# Designing a minibinder against a Porphyromonas DUF4160 protein

The target is a DUF4160 domain-containing protein from Porphyromonas, and the sequence here may be just one domain of it.

Target sequence: MPTIFTLYGYRFMFYSNDHEPIHVHAIKGNSRAKFDLFPTVVLVSSSGVKAHELRLLEQIVVENRAHIIEQWLIYFNSDRRYERN

Starting 93-residue minibinder: MSEKERKELIKKVKRLMRKHKKLIKRLKALIKAGKIKKDSPGSPGSIMYLVKIAEYLMKKGVEKMSDKELKDDYKILTGIYNRLEEKVKKAEQ

Predicted structure:
């Protein structure tokens, strides 16, 4: 599963079987948050993340939204997913 | 960014939007002709989901976008264009 980047100890990543809408996962130990990216950034769910950190994570996702979507397009290229296993 | 850089980026975005409109028209015609199969709803990277994203971005008023929105939307539209163009060219050969 591709990690897009790591910041403040959180890995921002996709799961290989993710579906529409475009979303990203932020994972740090047992702490996790999920954000939808289209049409805007929306917190979908979280576990074990303090309110202050959720706000930080949302800000990071908003600031990196285009880059995350760009990486999503690369990773979920339907013509190439068969070849990647 | 500078006002000059912003004006140049707006021109690039508008040009890309015109290219997208033509490409999406070609794509929809190929789907109607049965030369491109519509992806299942919910499939990652599905052609119709990419069209949905592009059409949403193209409805935004370019002149009202912030510098960040312009840069971000240009990057996203470019990536989608390349993906859709690859599909259309393959189907037209």
């Amino acid at each position: 599963m591709p990690t897009i980047f790591t910041l403040y100890g959180y890995r921002f990543m996709f799961y290989s079987n993710d579906h529409e809408p475009i979303h990203v996962h932020a994972i740090k130990g047992n702490s996790r948050a999920k954000f939808d990216l289209f049409p805007t950034v929306v917190l979908v769910s979280s576990s074990g993340v303090k309110a202050h950190e959720l706000r930080l994570l949302e800000q990071i996702v908003v600031e990196n939204r285009a880059h995350i979507i760009e990486q999503w397009l690369i990773y979920f290229n339907s013509d190439r997913r068969y070849e990647r296993n | 960014m500078s006002e000059k850089e912003r004006k140049e980026l707006i021109k690039k975005v508008k040009r890309l939007m015109r290219k997208h409109k033509k490409l999406i028209k070609r794509l929809k015609a190929l789907i109607k002709a049965g030369k491109i199969k519509k992806d299942s709803p919910g499939s990652p990277g599905s052609i119709m989901y990419l069209v949905k994203i592009a059409e949403y971005l193209m409805k935004k008023g370019v002149e009202k976008m912030s510098d960040k929105e312009l840069k971000d939307d240009y990057k996203i539209l470019t990536g989608i264009y390349n993906r859709l163009e690859e599909k259309v060219k393959k189907a037209e050969q």

The target's site combines two loops, D18–I22 and F38–P39, with a helical stretch from V62 to N77. The binder meets it with a loop and its second and third helices. All structures and binding outcomes here are computer predictions, not measurements. Each round makes substitutions in the current lead, initially the starting binder, and is judged against it.

1. What does Y49→F/I76→V do? The modelled interface deteriorates sharply. In binder helix 2, Y49 lies against target E20, P21, I22 and W72 and hydrogen-bonds to the I22 backbone. Phenylalanine, lacking the hydroxyl, loses that bond and the P21 contact. In helix 3, V76 still touches target A66 and I69, though binder K75 leaves A66. The missing hydroxyl is a likely cause, but the pair does not isolate it.

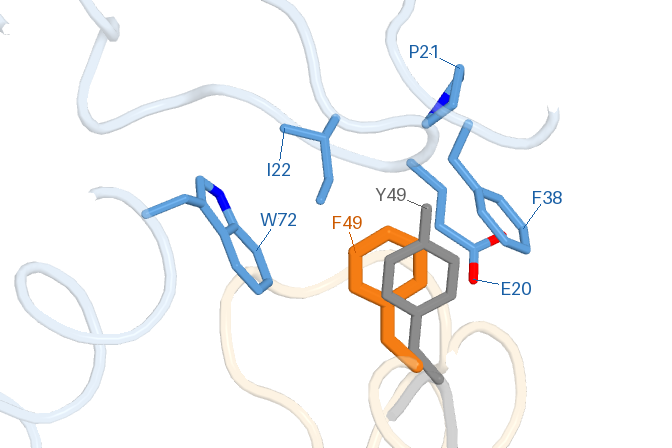
Y49→F beside target E20, P21, I22 and W72, with the old side chain gray, the new one orange and target residues blue. Each close-up shows one of several predicted models, with close polar atoms joined by dashes; the text follows the consensus of the predictions, so the two can differ.

2. How does S43→N/K87→R fare? The modelled interface is essentially unchanged. Either residue at loop position 43 only grazes target E20, and neither at 87, in helix 3, makes steady contact.

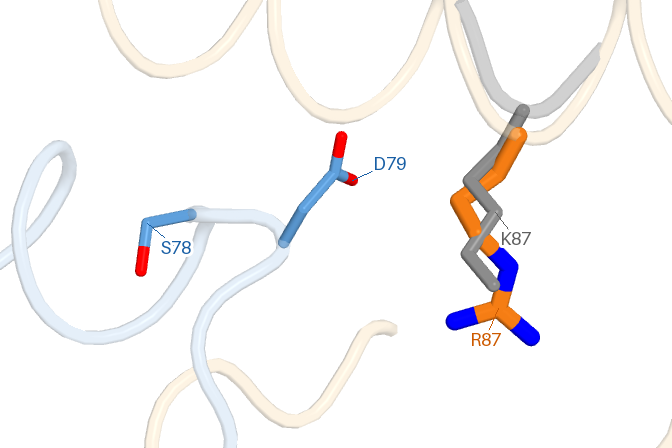
K87→R near target S78 and D79.

3. What comes of L50→V/Y56→R, both in helix 2? The pair is predicted to destabilize the complex. Y56 rests on target F38 and P39, while arginine reaches only F38. That loss may outweigh the gains: V50 sits more firmly on target L73, binder L57 meets F38, and binder K75 forms a salt bridge with target E70.

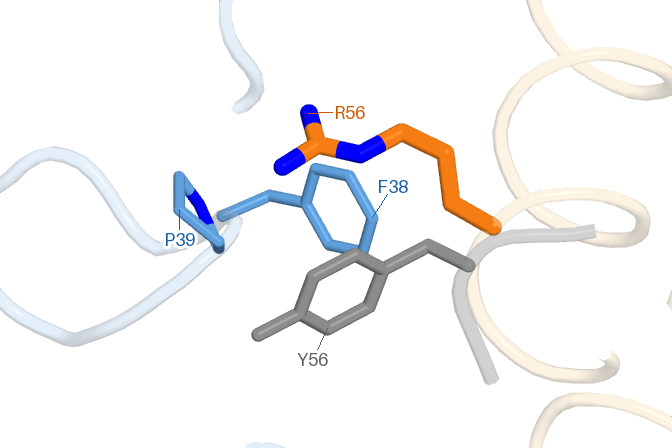
Y56→R beside target F38 and P39.

4. What about G45→V in the loop? The modelled interface holds level. Glycine skims target W72 and F76, whereas valine settles against W72, and binder S46 gains a backbone hydrogen bond to target E20. Binder I80 loses target L73, however, perhaps cancelling the benefit.

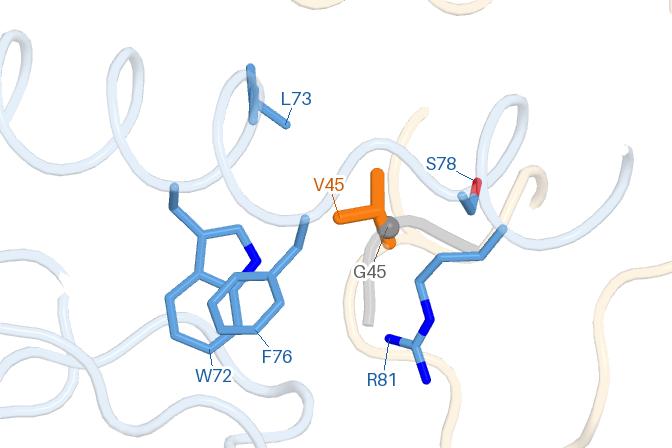
G45→V near target W72, L73 and F76.

5. Does D73→R/I76→V make a difference? Predicted stability stays about the same, although the binder docks differently. Binder D73 has no steady contact, but arginine there forms a salt bridge with target E70. Position 76 trades target A66 and I69 for E70, L73 and I74, so this says little about valine in the original pose.

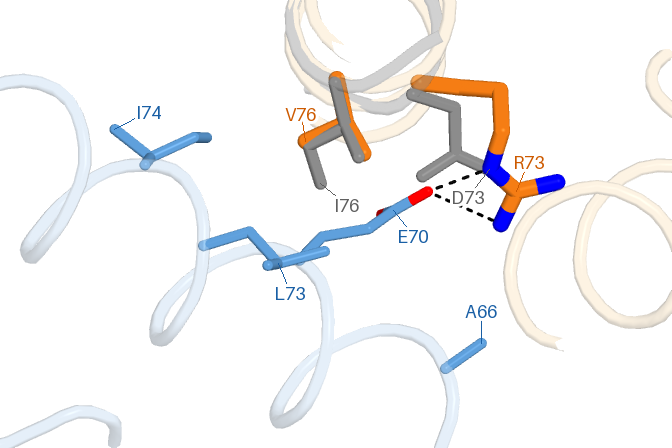
D73→R/I76→V near target A66, E70, L73 and I74, with the old binder laid onto the new pose.

6. What follows from R83→N/K87→N in helix 3? The modelled interface neither improves nor deteriorates. R83 hydrogen-bonds to target N77 and the backbone of target L73 and F76, while the shorter asparagine merely brushes N77. Position 87 stays out of contact. Those bonds appear dispensable, perhaps because water competes for them.

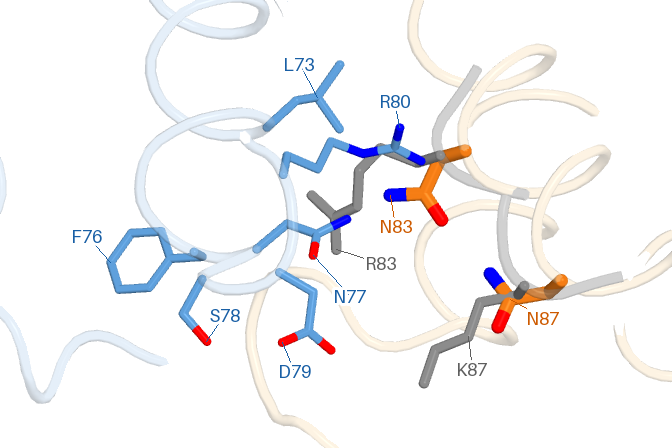
R83→N/K87→N near target L73, F76 and N77.

7. How does the binder take Y56→F/I76→V? The modelled interface deteriorates. F56 keeps target F38 and P39, and V76 keeps target A66 and I69, so the contacts do not explain the decline.

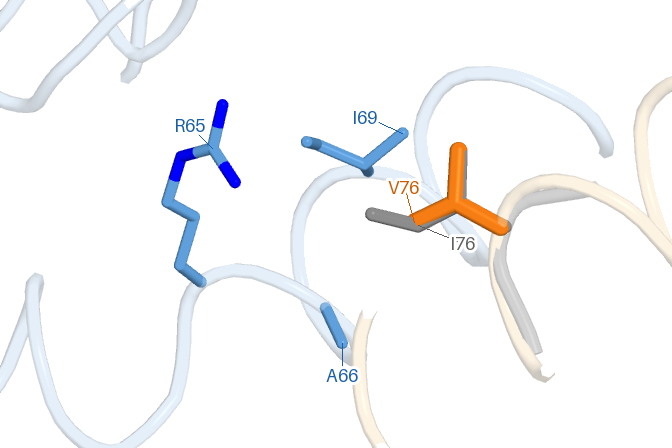
I76→V beside target R65, A66 and I69.

8. What happens with I76→M/G79→A in helix 3? Together they are predicted to destabilize the complex. Methionine retains target A66 and I69. Alanine grazes target E70 as well as the L73 that glycine skims, and binder L50 gains on L73. No contact is lost, though flexible methionine may fit less snugly than isoleucine.

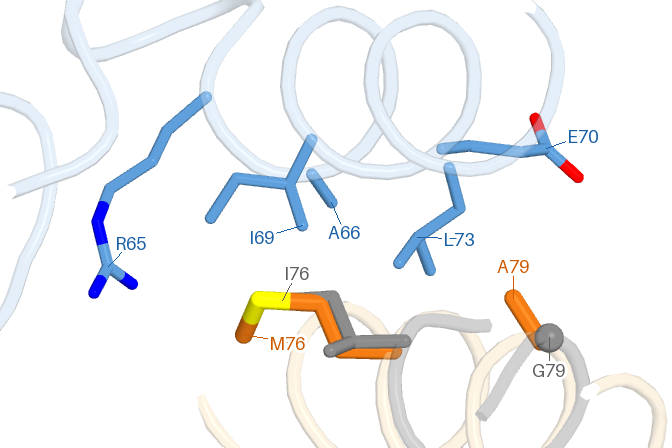
I76→M/G79→A near target A66, I69, E70 and L73.

9. And G79→F? The modelled interface deteriorates. Where glycine only skims target L73, the ring presses on L73, I74 and N77, and the binder shifts. Binder G42 gains a backbone hydrogen bond to target E20, but binder Y49 and K75 lose target W72 and A66, respectively. The ring seems too bulky for this gap.

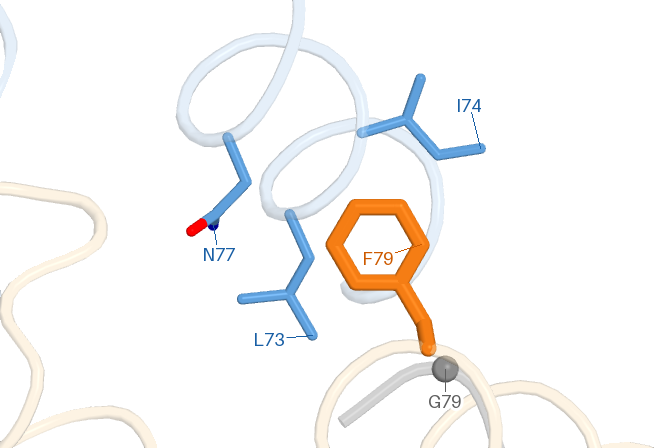
G79→F beside target L73, I74 and N77.

10. What does Y49→A/D72→Q bring? Strong destabilization is predicted, and no reliable pose emerges. Alanine removes the ring and hydroxyl that engage target E20–I22, while glutamine replaces a helix 3 residue touching target A66. Losing the tyrosine is the likelier cause, given its many partners.

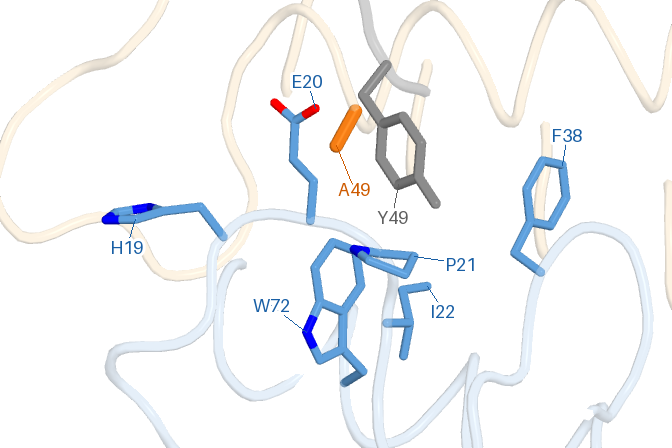
Y49→A near target E20, P21, I22 and W72.

11. What is the effect of R83→Q? The modelled interface is about as good as before. Glutamine keeps the hydrogen bond to the target L73 backbone and still touches N77, but drops the bonds to F76 and N77. Arginine again appears optional here.

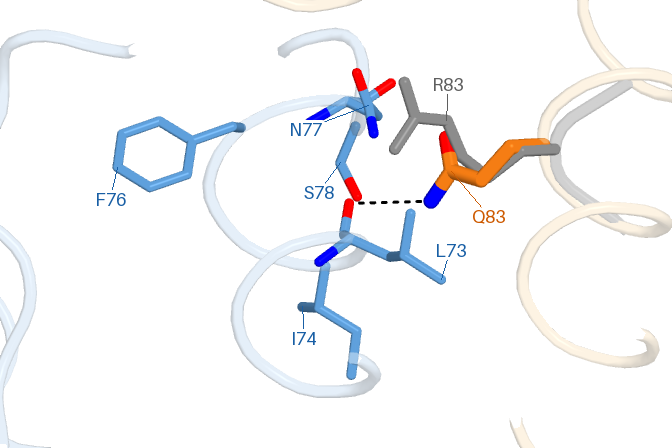
R83→Q beside target L73, F76 and N77.

12. Where does K52→Y/K75→R lead? The pair is predicted to stabilize the complex and becomes the current lead. In helix 2, K52 hardly reaches target F38, but tyrosine lies against it, and binder L57 joins in. In helix 3, R75 keeps lysine's contacts with target A66 and E70 and adds a salt bridge to E70. Aromatic packing, charge pairing or both could be responsible.

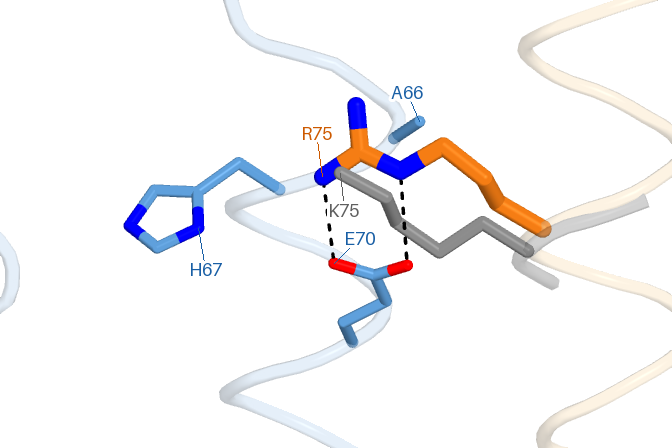
K75→R beside target A66, H67 and E70.

13. How does Y49→R/L57→N turn out? The modelled interface deteriorates badly, leaving no dependable pose. Arginine replaces the tyrosine bonded to the target I22 backbone, and polar asparagine replaces a helix 2 leucine touching target F38. Either could undermine the hydrophobic packing.

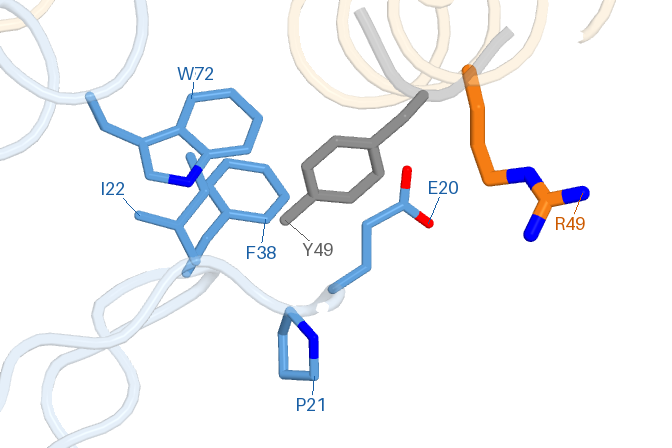
Y49→R near target E20–I22, F38 and W72, with the variant laid onto the earlier design's pose.

14. What about Y49→R alone? It is predicted to destabilize the complex severely. Arginine touches only target P21, giving up E20, I22, W72 and the backbone hydrogen bond. This substitution suffices for a large loss, suggesting that a flexible, charged chain cannot replace the ring and its hydroxyl.

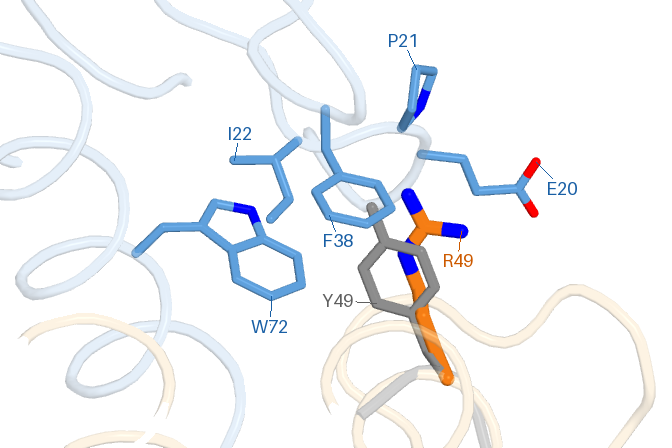
Y49→R beside target E20, P21, I22 and W72.

15. What do G45→V/R83→Q do together? The modelled interface improves, and both enter the current lead. V45 only brushes target E20 and W72, and Q83 keeps just arginine's bond to the target L73 backbone. However, binder P44 and S46 gain backbone hydrogen bonds with E20, so valine may favor a better loop shape. Each substitution was neutral in the starting binder, so the gain may depend on their pairing or on round 12's changes.

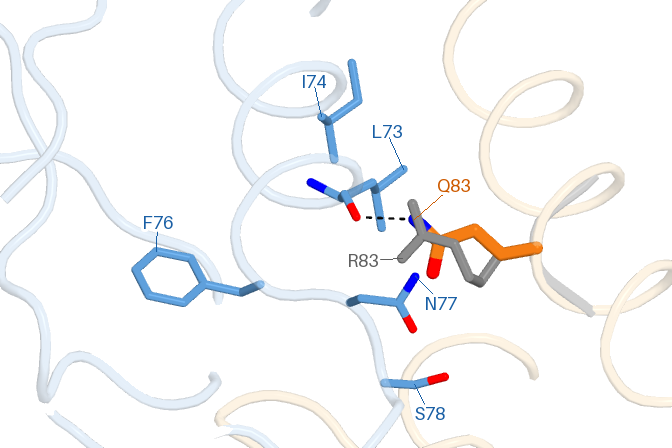
R83→Q near target L73, F76 and N77.

16. How does G79→V fare? Valine is predicted to stabilize the complex and is carried into the current lead. It nestles against target E70 and L73, where glycine only grazes L73. Binder R75 also gains a hydrogen bond to target H67, and binder Q83 one to target N77. Valine appears to fill the gap without phenylalanine's crowding.

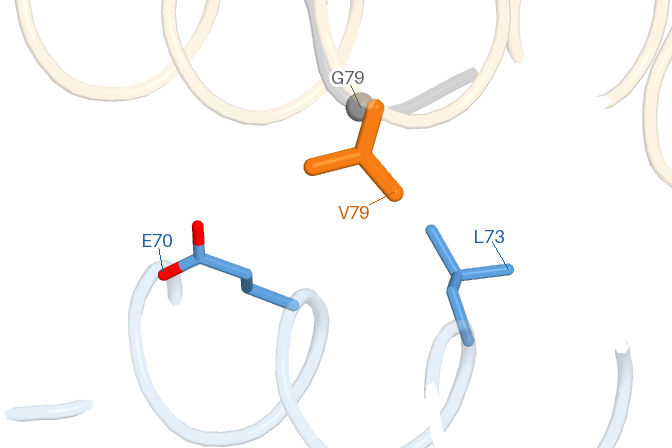
G79→V beside target E70 and L73.

17. What results from K4→E/S43→L? The modelled interface deteriorates steeply, and the pose shifts. Position 4, in helix 1, has no steady contact either way, and L43 loses serine's light touch on target H19. Neighboring binder P44 loses target H19, F76 and its backbone bond with E20. Leucine may disturb the loop, though the charge reversal could also contribute.

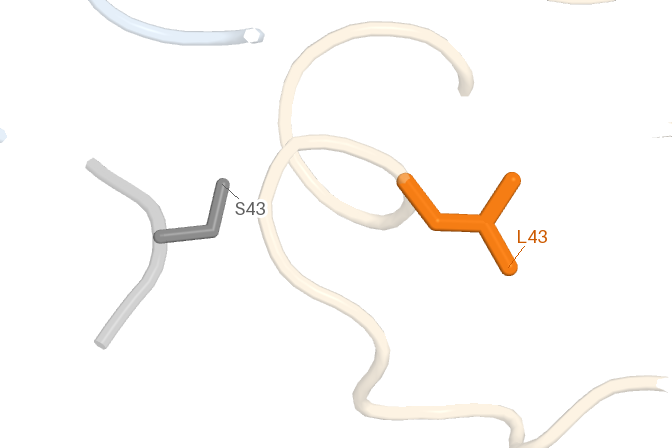
S43→L, with the old binder laid onto the new pose and no target residue close enough to draw.

The best design is the lead from round 16, carrying G45→V/K52→Y/K75→R/G79→V/R83→Q. Its modelled interface is confidently placed and greatly improved over the start.

Final sequence: MSEKERKELIKKVKRLMRKHKKLIKRLKALIKAGKIKKDSPGSPVSIMYLVYIAEYLMKKGVEKMSDKELKDDYRILTVIYNQLEEKVKKAEQ

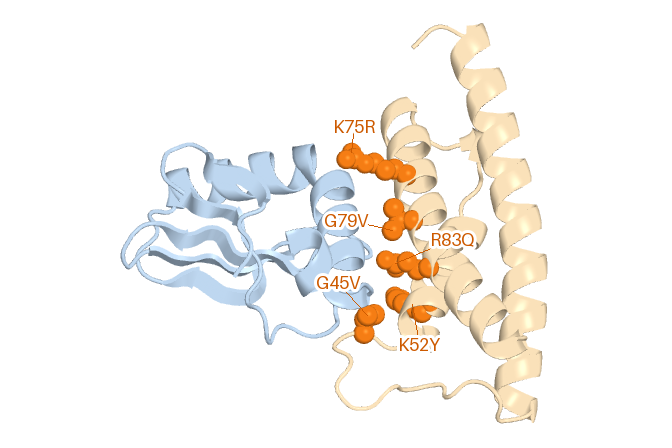
The final complex, with the target pale blue, the binder pale orange and side chains that differ from the start as orange spheres.

What does this target want? The predictions most clearly favor tyrosine at binder position 49, packed against target E20–I22 and hydrogen-bonded to the I22 backbone. Every variant replacing it fares far worse. They also favor a binder loop whose P44 and S46 bond to target E20, with V45 against target W72 and F76. Around target F38, they prefer aromatic and hydrophobic side chains: binder Y52, I53, Y56 and L57.

Along helix 3, the favored pattern is binder R75 paired with target E70, I76 against target A66 and I69, and compact, hydrophobic V79 and I80 against target L73. Binder position 83 accepts several polar residues. The predictions argue against a bulky ring at binder position 79 and, less certainly because other substitutions came along, against replacing binder Y56 or I76 or putting leucine at 43.